Designing a nanobody against a bacterial DUF2200 domain-containing protein

This site on a bacterial DUF2200 domain-containing protein mixes hydrophobic side chains with acidic and basic ones, across both helices and loops. A binder has to cover the nonpolar surface without stripping water from charged groups and leaving them with no partner.

Target sequence: MEKHRIYSVSVASVYPHYVAKAEKKGRTKAEVDEIICWLTGYGPQALDDQLAKNTSLENFFAQAPRMNPSRSLITGVICGVRVEEIQDTTMREIRYLDKLIDELAKGKAMDKILRK

Starting nanobody sequence: EVQLVESGGGVVQPGGSLRLSCAASGFTFSDYDMSWVRQAPGKGPEWVSAIDEFYDITYYADSVKGRFTISRDNSKNTLYLQMNSLRPEDTALYYCAKDNGNSPYDAFDISSQGTLVTVSS

Numbering runs sequentially along each chain and follows no antibody scheme. Every structure and effect on binding described here comes from computation rather than experiment.

In the starting model, binder F54 and Y55 lie against the target helices around Y18 and D98. The binder's CDR3 loop runs beside the target's N-terminus, where binder D99 forms a salt bridge with R5. This sequence is the first working design.

The first variant combines A50K, F54V and Y105N and is predicted to bind worse. Binder F54, in CDR2, originally packs against target Y18, K21, I78, C79, D98 and I101, while A50 grazes target R5 and Y105 rests on target E2. Valine may fill too little space, but the variant cannot be placed reliably and any of the mutations could be responsible.

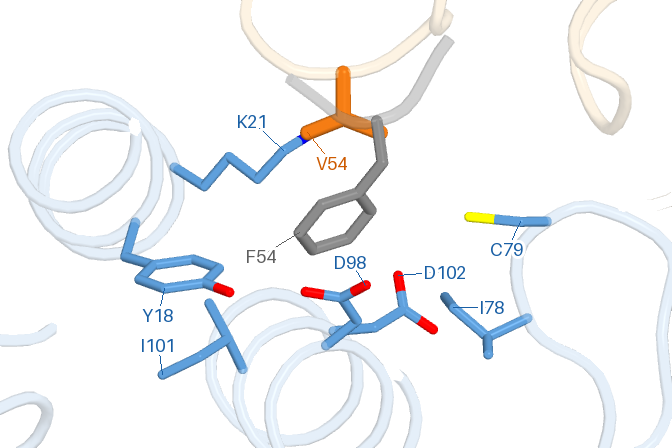
F54V is laid onto the earlier pose near target Y18, I78 and D98, with the old side chain gray, the new one orange and target residues blue. These views use one predicted model apiece and draw its polar contacts as dashes; the discussion ignores those that don't recur across predictions.

A50M with Y59M is predicted to be tolerated, with no gain. Binder M59 covers target R5 and V9 as the tyrosine does, and M50 still only brushes R5, so a ring at 59 appears dispensable. Contacts elsewhere are both gained and lost, and the working design stays unchanged.

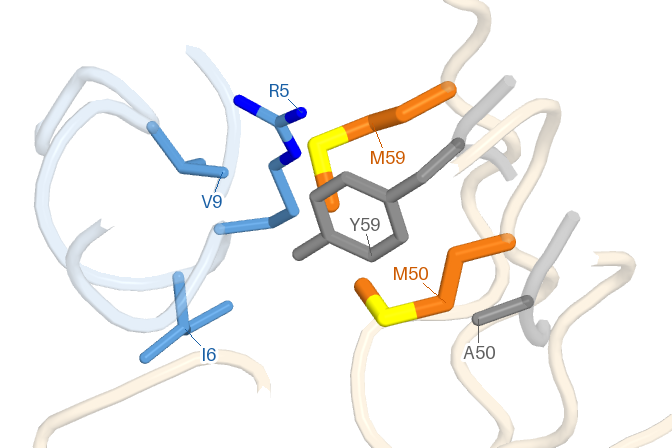
Y59M and A50M are shown with target R5, I6 and V9.

Pairing F54H with S103L is predicted to be harmful. No dependable binding mode emerges. The smaller, more polar histidine may be a poor partner for target I78 and C79, though its effect cannot be separated from the change at binder 103, which skims target E2 through R5.

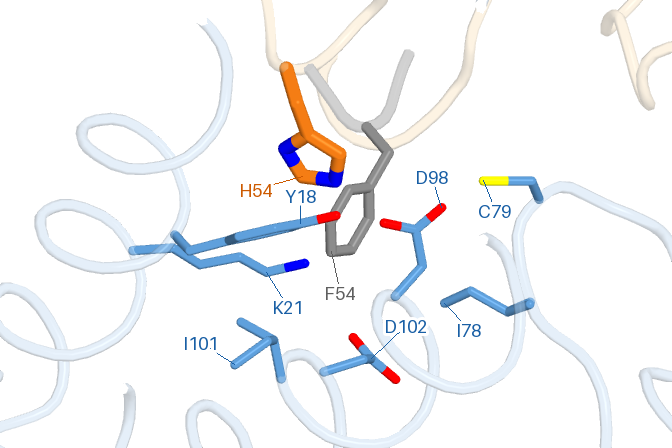
F54H is shown among target Y18, K21, I78, C79 and D98.

With D31N, N102Y and S103L, the nanobody is predicted to bind better. Binder Y102 gives up the asparagine's backbone hydrogen bond to target R5 and packs along E2, K3 and H4. The backbones of binder L103 and G101 now bond to those of target K3 and R5, and the N100 backbone bonds to target H4. Binder N31 keeps the backbone bond to target G80, while D33 shifts its salt bridge from target R95 to R5. Closer pairing of CDR3 with the N-terminus plausibly explains the gain, though no mutation earns the credit alone. All three enter the working design.

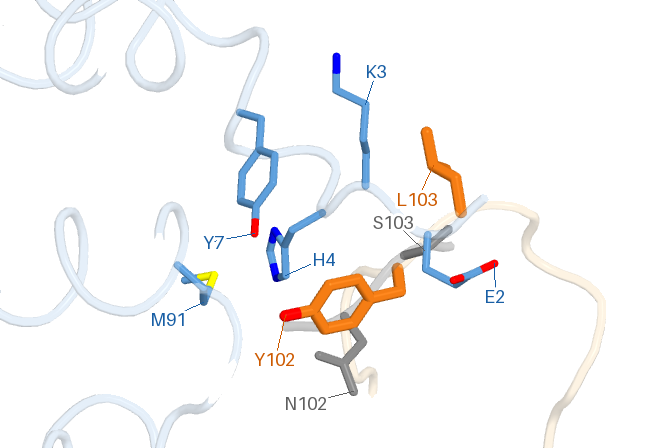
N102Y and S103L are shown beside target E2, K3 and H4.

D52N plus F54K is predicted to destabilize the complex severely, and the model finds no convincing placement. Binder D52 has only slight contact with target I6, so suspicion falls on the lysine, which would bring a positive charge next to target K21 and the nonpolar I78.

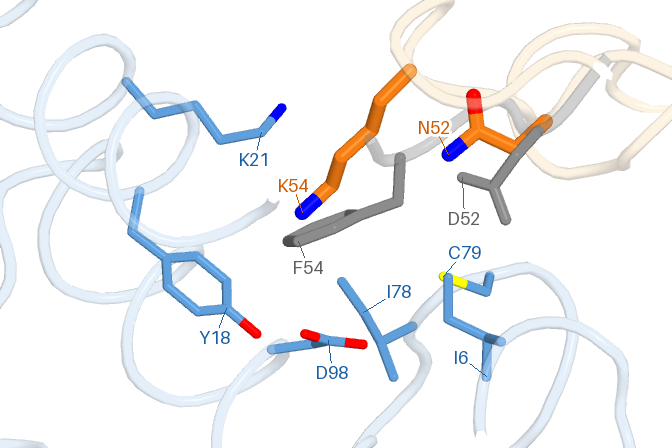
F54K and D52N are overlaid on the earlier pose near target I6, K21 and I78.

On its own, F54I is predicted to be harmless. Of the phenylalanine's packing partners, isoleucine keeps only target C79, but its backbone bonds to target H17, and binder E53 also settles against C79. These contacts may offset the lost ring. With no net benefit, the working design keeps F54.

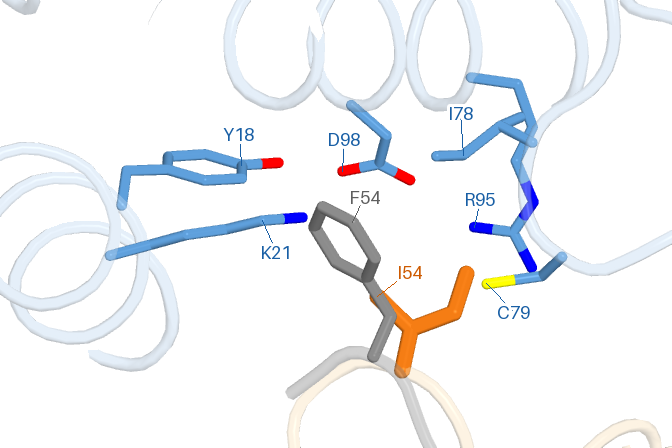
F54I is shown with target Y18, I78, C79 and D98.

The variant carrying Y102N and L103G is predicted to bind far worse. It has no trustworthy pose, so the explanation rests on what is removed: the ring lying along target E2 through H4, and the leucine whose backbone bonds to target K3. Glycine could make that bond too, but its flexibility may make the loop harder to hold in place.

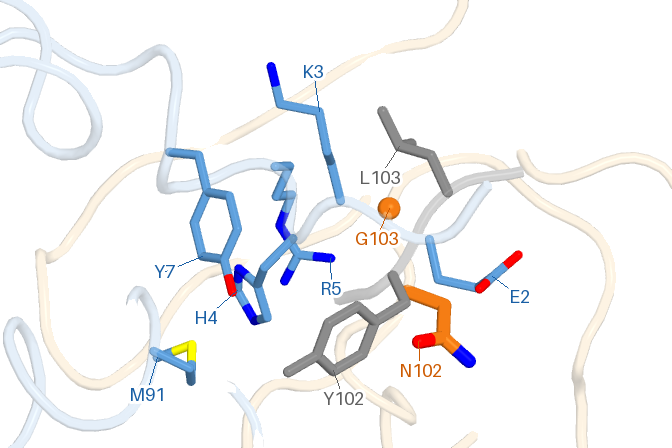
Y102N and L103G are overlaid on the earlier pose beside target E2 through R5.

Together, N31D, Y102F and L103G are predicted to be damaging. The binding mode is again uncertain, including the bond from binder 31 to target G80. The loss is milder than in the previous variant, which would fit phenylalanine preserving some packing on the target's N-terminus. L103G is common to both losses, but neither isolates it.

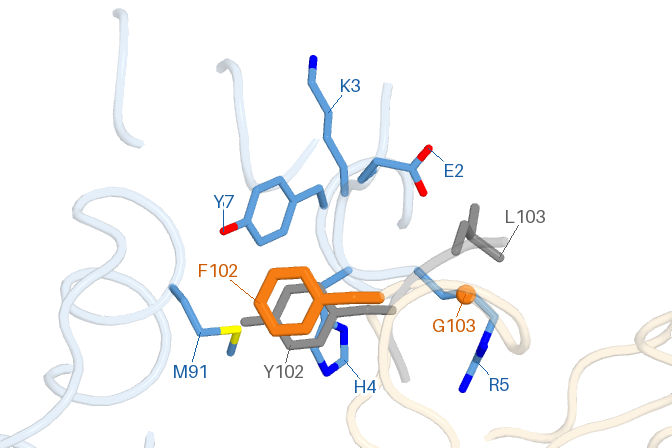
Y102F and L103G are shown with target E2, K3, H4 and R5.

The single mutation F54N is predicted to be very harmful. The complex cannot be modelled with confidence, but here the responsible position is clear. A short polar amide probably cannot replace the ring against target Y18, I78 and C79, and it lacks isoleucine's hydrophobic bulk.

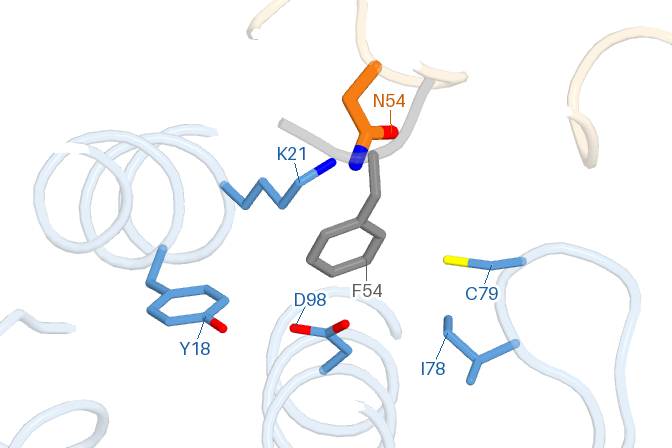
F54N is laid onto the earlier pose among target Y18, I78 and C79.

Combining F54I, T58A and Y105R is predicted to leave binding about the same. Binder I54 again bonds through its backbone to target H17, and it packs against C79 and D98. Binder 58 makes no lasting contact before or after, and 105 loses only a glancing touch on target R5, so both seem peripheral. None of these mutations is kept.

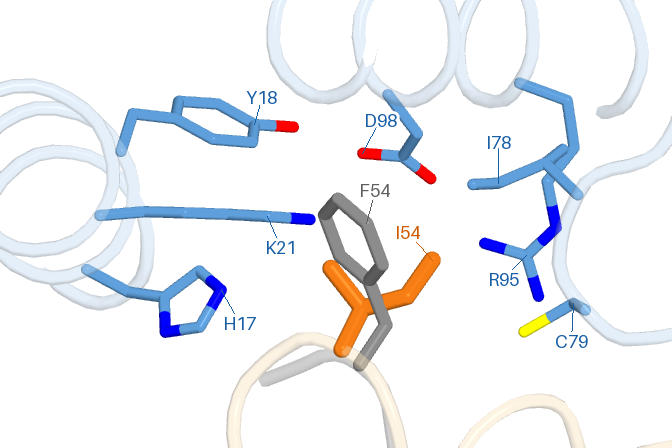
F54I is shown near target H17, C79 and D98.

F54E, L103P and Y105E are jointly predicted to destabilize the complex greatly. Without a reliable structure, two causes are plausible. Glutamate at binder 54 would sit near the like-charged target D98, and proline at 103 restricts the backbone and removes its amide hydrogen where it pairs with target K3.

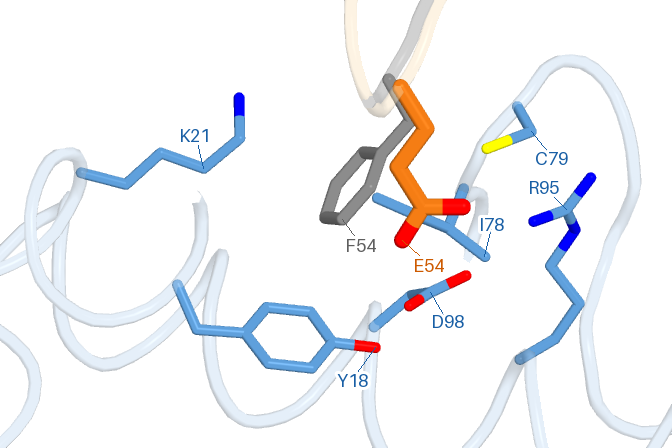
F54E is overlaid on the earlier pose near target K21, I78 and D98.

A variant with Y32S, Y55N and Y59I is predicted to bind much worse, and its position on the target is unresolved. In the working design, binder Y55 packs against target I6, V14, Y18 and D98 and hydrogen bonds to Y18 and D98, a span asparagine is unlikely to match. That looks like the main loss, although binder Y32 on target G80 and Y59 on target R5 may also matter.

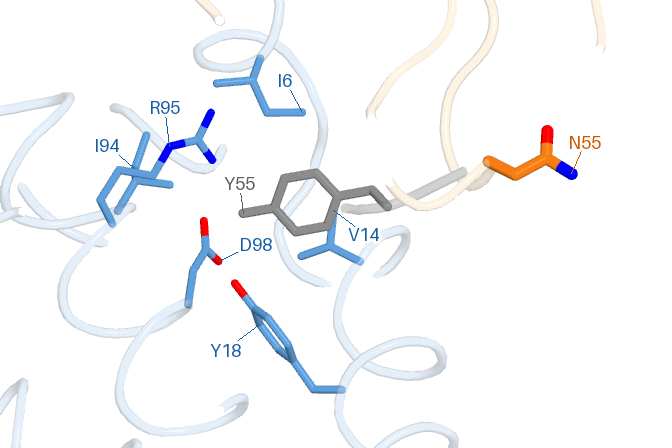
Y55N is laid onto the earlier pose among target I6, V14, Y18 and D98.

E53A with D56S is predicted to be advantageous. Binder E53 has no persistent contact, D56 only grazes target H17, and neither replacement engages the target. Binder N31 trades its backbone bond to target G80 for packing. These contacts do not explain the gain, though removing negative charge may ease repulsion from target D98 and D102. Both mutations join the working design.

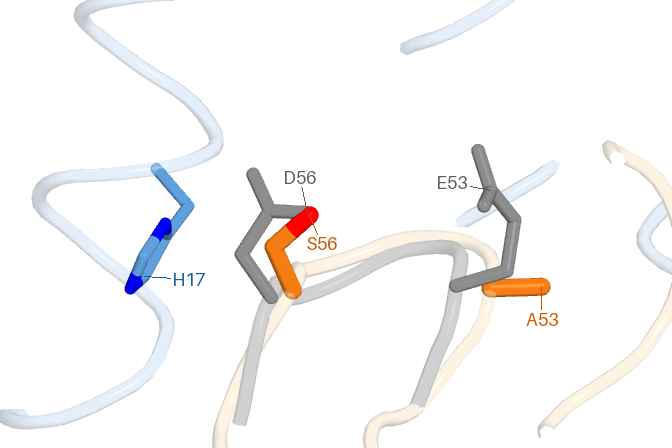
D56S and E53A are shown with target H17.

Introducing N100S and G101L is predicted to be highly damaging, leaving no credible pose. Both original residues bind through their backbones, N100 to target H4 and G101 to target R5. Leucine may crowd this close approach or disfavor a conformation open to glycine, but the serine could contribute as well.

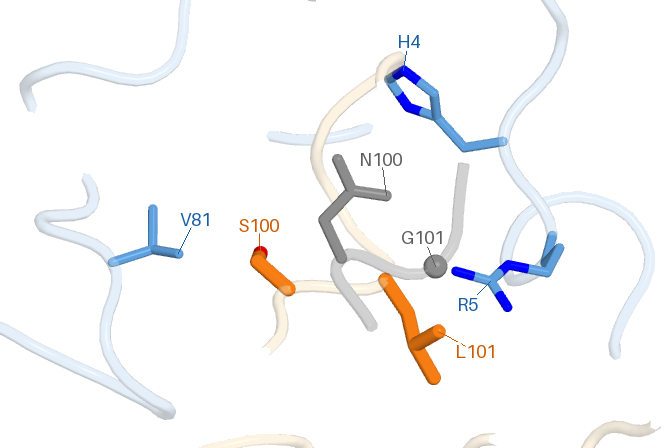
G101L and N100S are shown near target H4, R5 and V81.

N31L alone is predicted to bind worse. Binder N31, in CDR1, sits against target C79 and G80, whereas leucine hardly reaches them, and the backbone bond between binder L103 and target K3 also disappears. A small polar residue seems better suited to this target loop, and N31 stays.

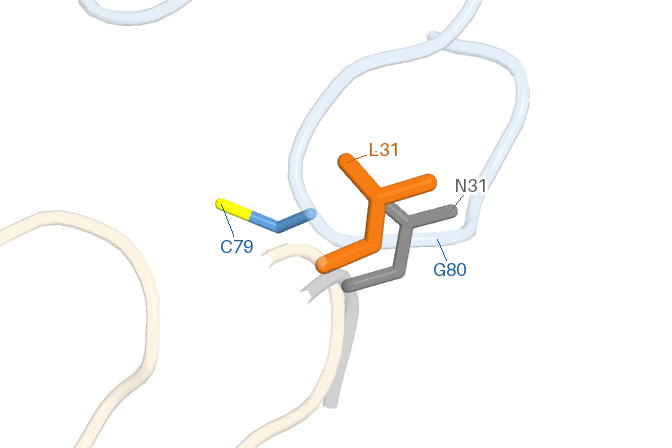
N31L is shown beside target C79 and G80.

The mutation F54Y is predicted to be helpful. The ring still packs against target I78, C79 and D98, and exchanges packing on Y18 and K21 for H17 and D102. It gains hydrogen bonds to target K21, D102 and the backbone of D98, while binder N31 loses its packing on G80. The hydroxyl probably satisfies polar groups at the edge of the hydrophobic patch, and Y54 is kept.

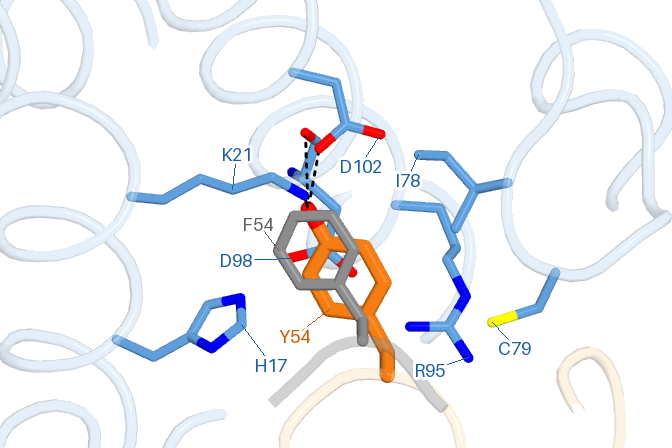
F54Y is shown among target H17, K21, I78, C79, D98 and D102.

The best design overall carries D31N, E53A, F54Y, D56S, N102Y and S103L. It is predicted to bind far better than the start, with a confidently modelled interface.

Final sequence: EVQLVESGGGVVQPGGSLRLSCAASGFTFSNYDMSWVRQAPGKGPEWVSAIDAYYSITYYADSVKGRFTISRDNSKNTLYLQMNSLRPEDTALYYCAKDNGYLPYDAFDISSQGTLVTVSS

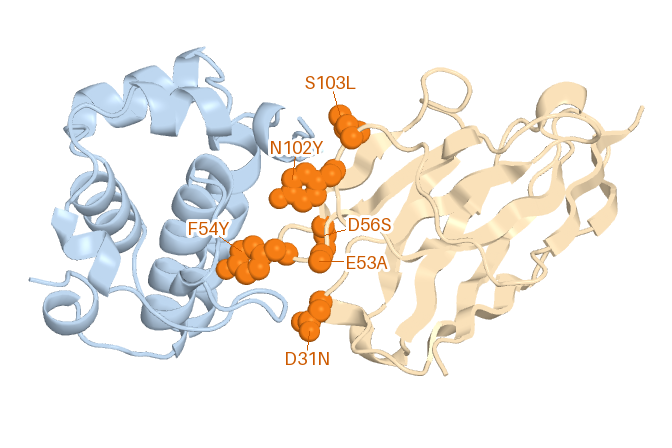
The whole final complex is shown with the target pale blue, the binder pale orange and the side chains that differ from the start as orange spheres.

The predictions favor tyrosines at binder 54 and 55, covering hydrophobic surface while hydrogen bonding to target Y18, K21, D98 and D102, with small neutral residues flanking them at 53 and 56. Position 54 tolerates isoleucine but not asparagine, and variants containing valine, histidine or a charge there also lose, though always alongside other mutations. At binder 31, asparagine is preferred to leucine against target C79 and G80.

Along the target's N-terminus, the favored CDR3 pairs backbone to backbone, with glycine at 101, tyrosine at 102 and leucine at 103, while binder D33 and D99 form salt bridges with target R5. Binder 58, 59 and 105 appear more permissive. On the evidence of combined mutations, the predictions argue against shrinking the rings at 55 or 102, adding bulk at 101, and placing glycine or proline at 103.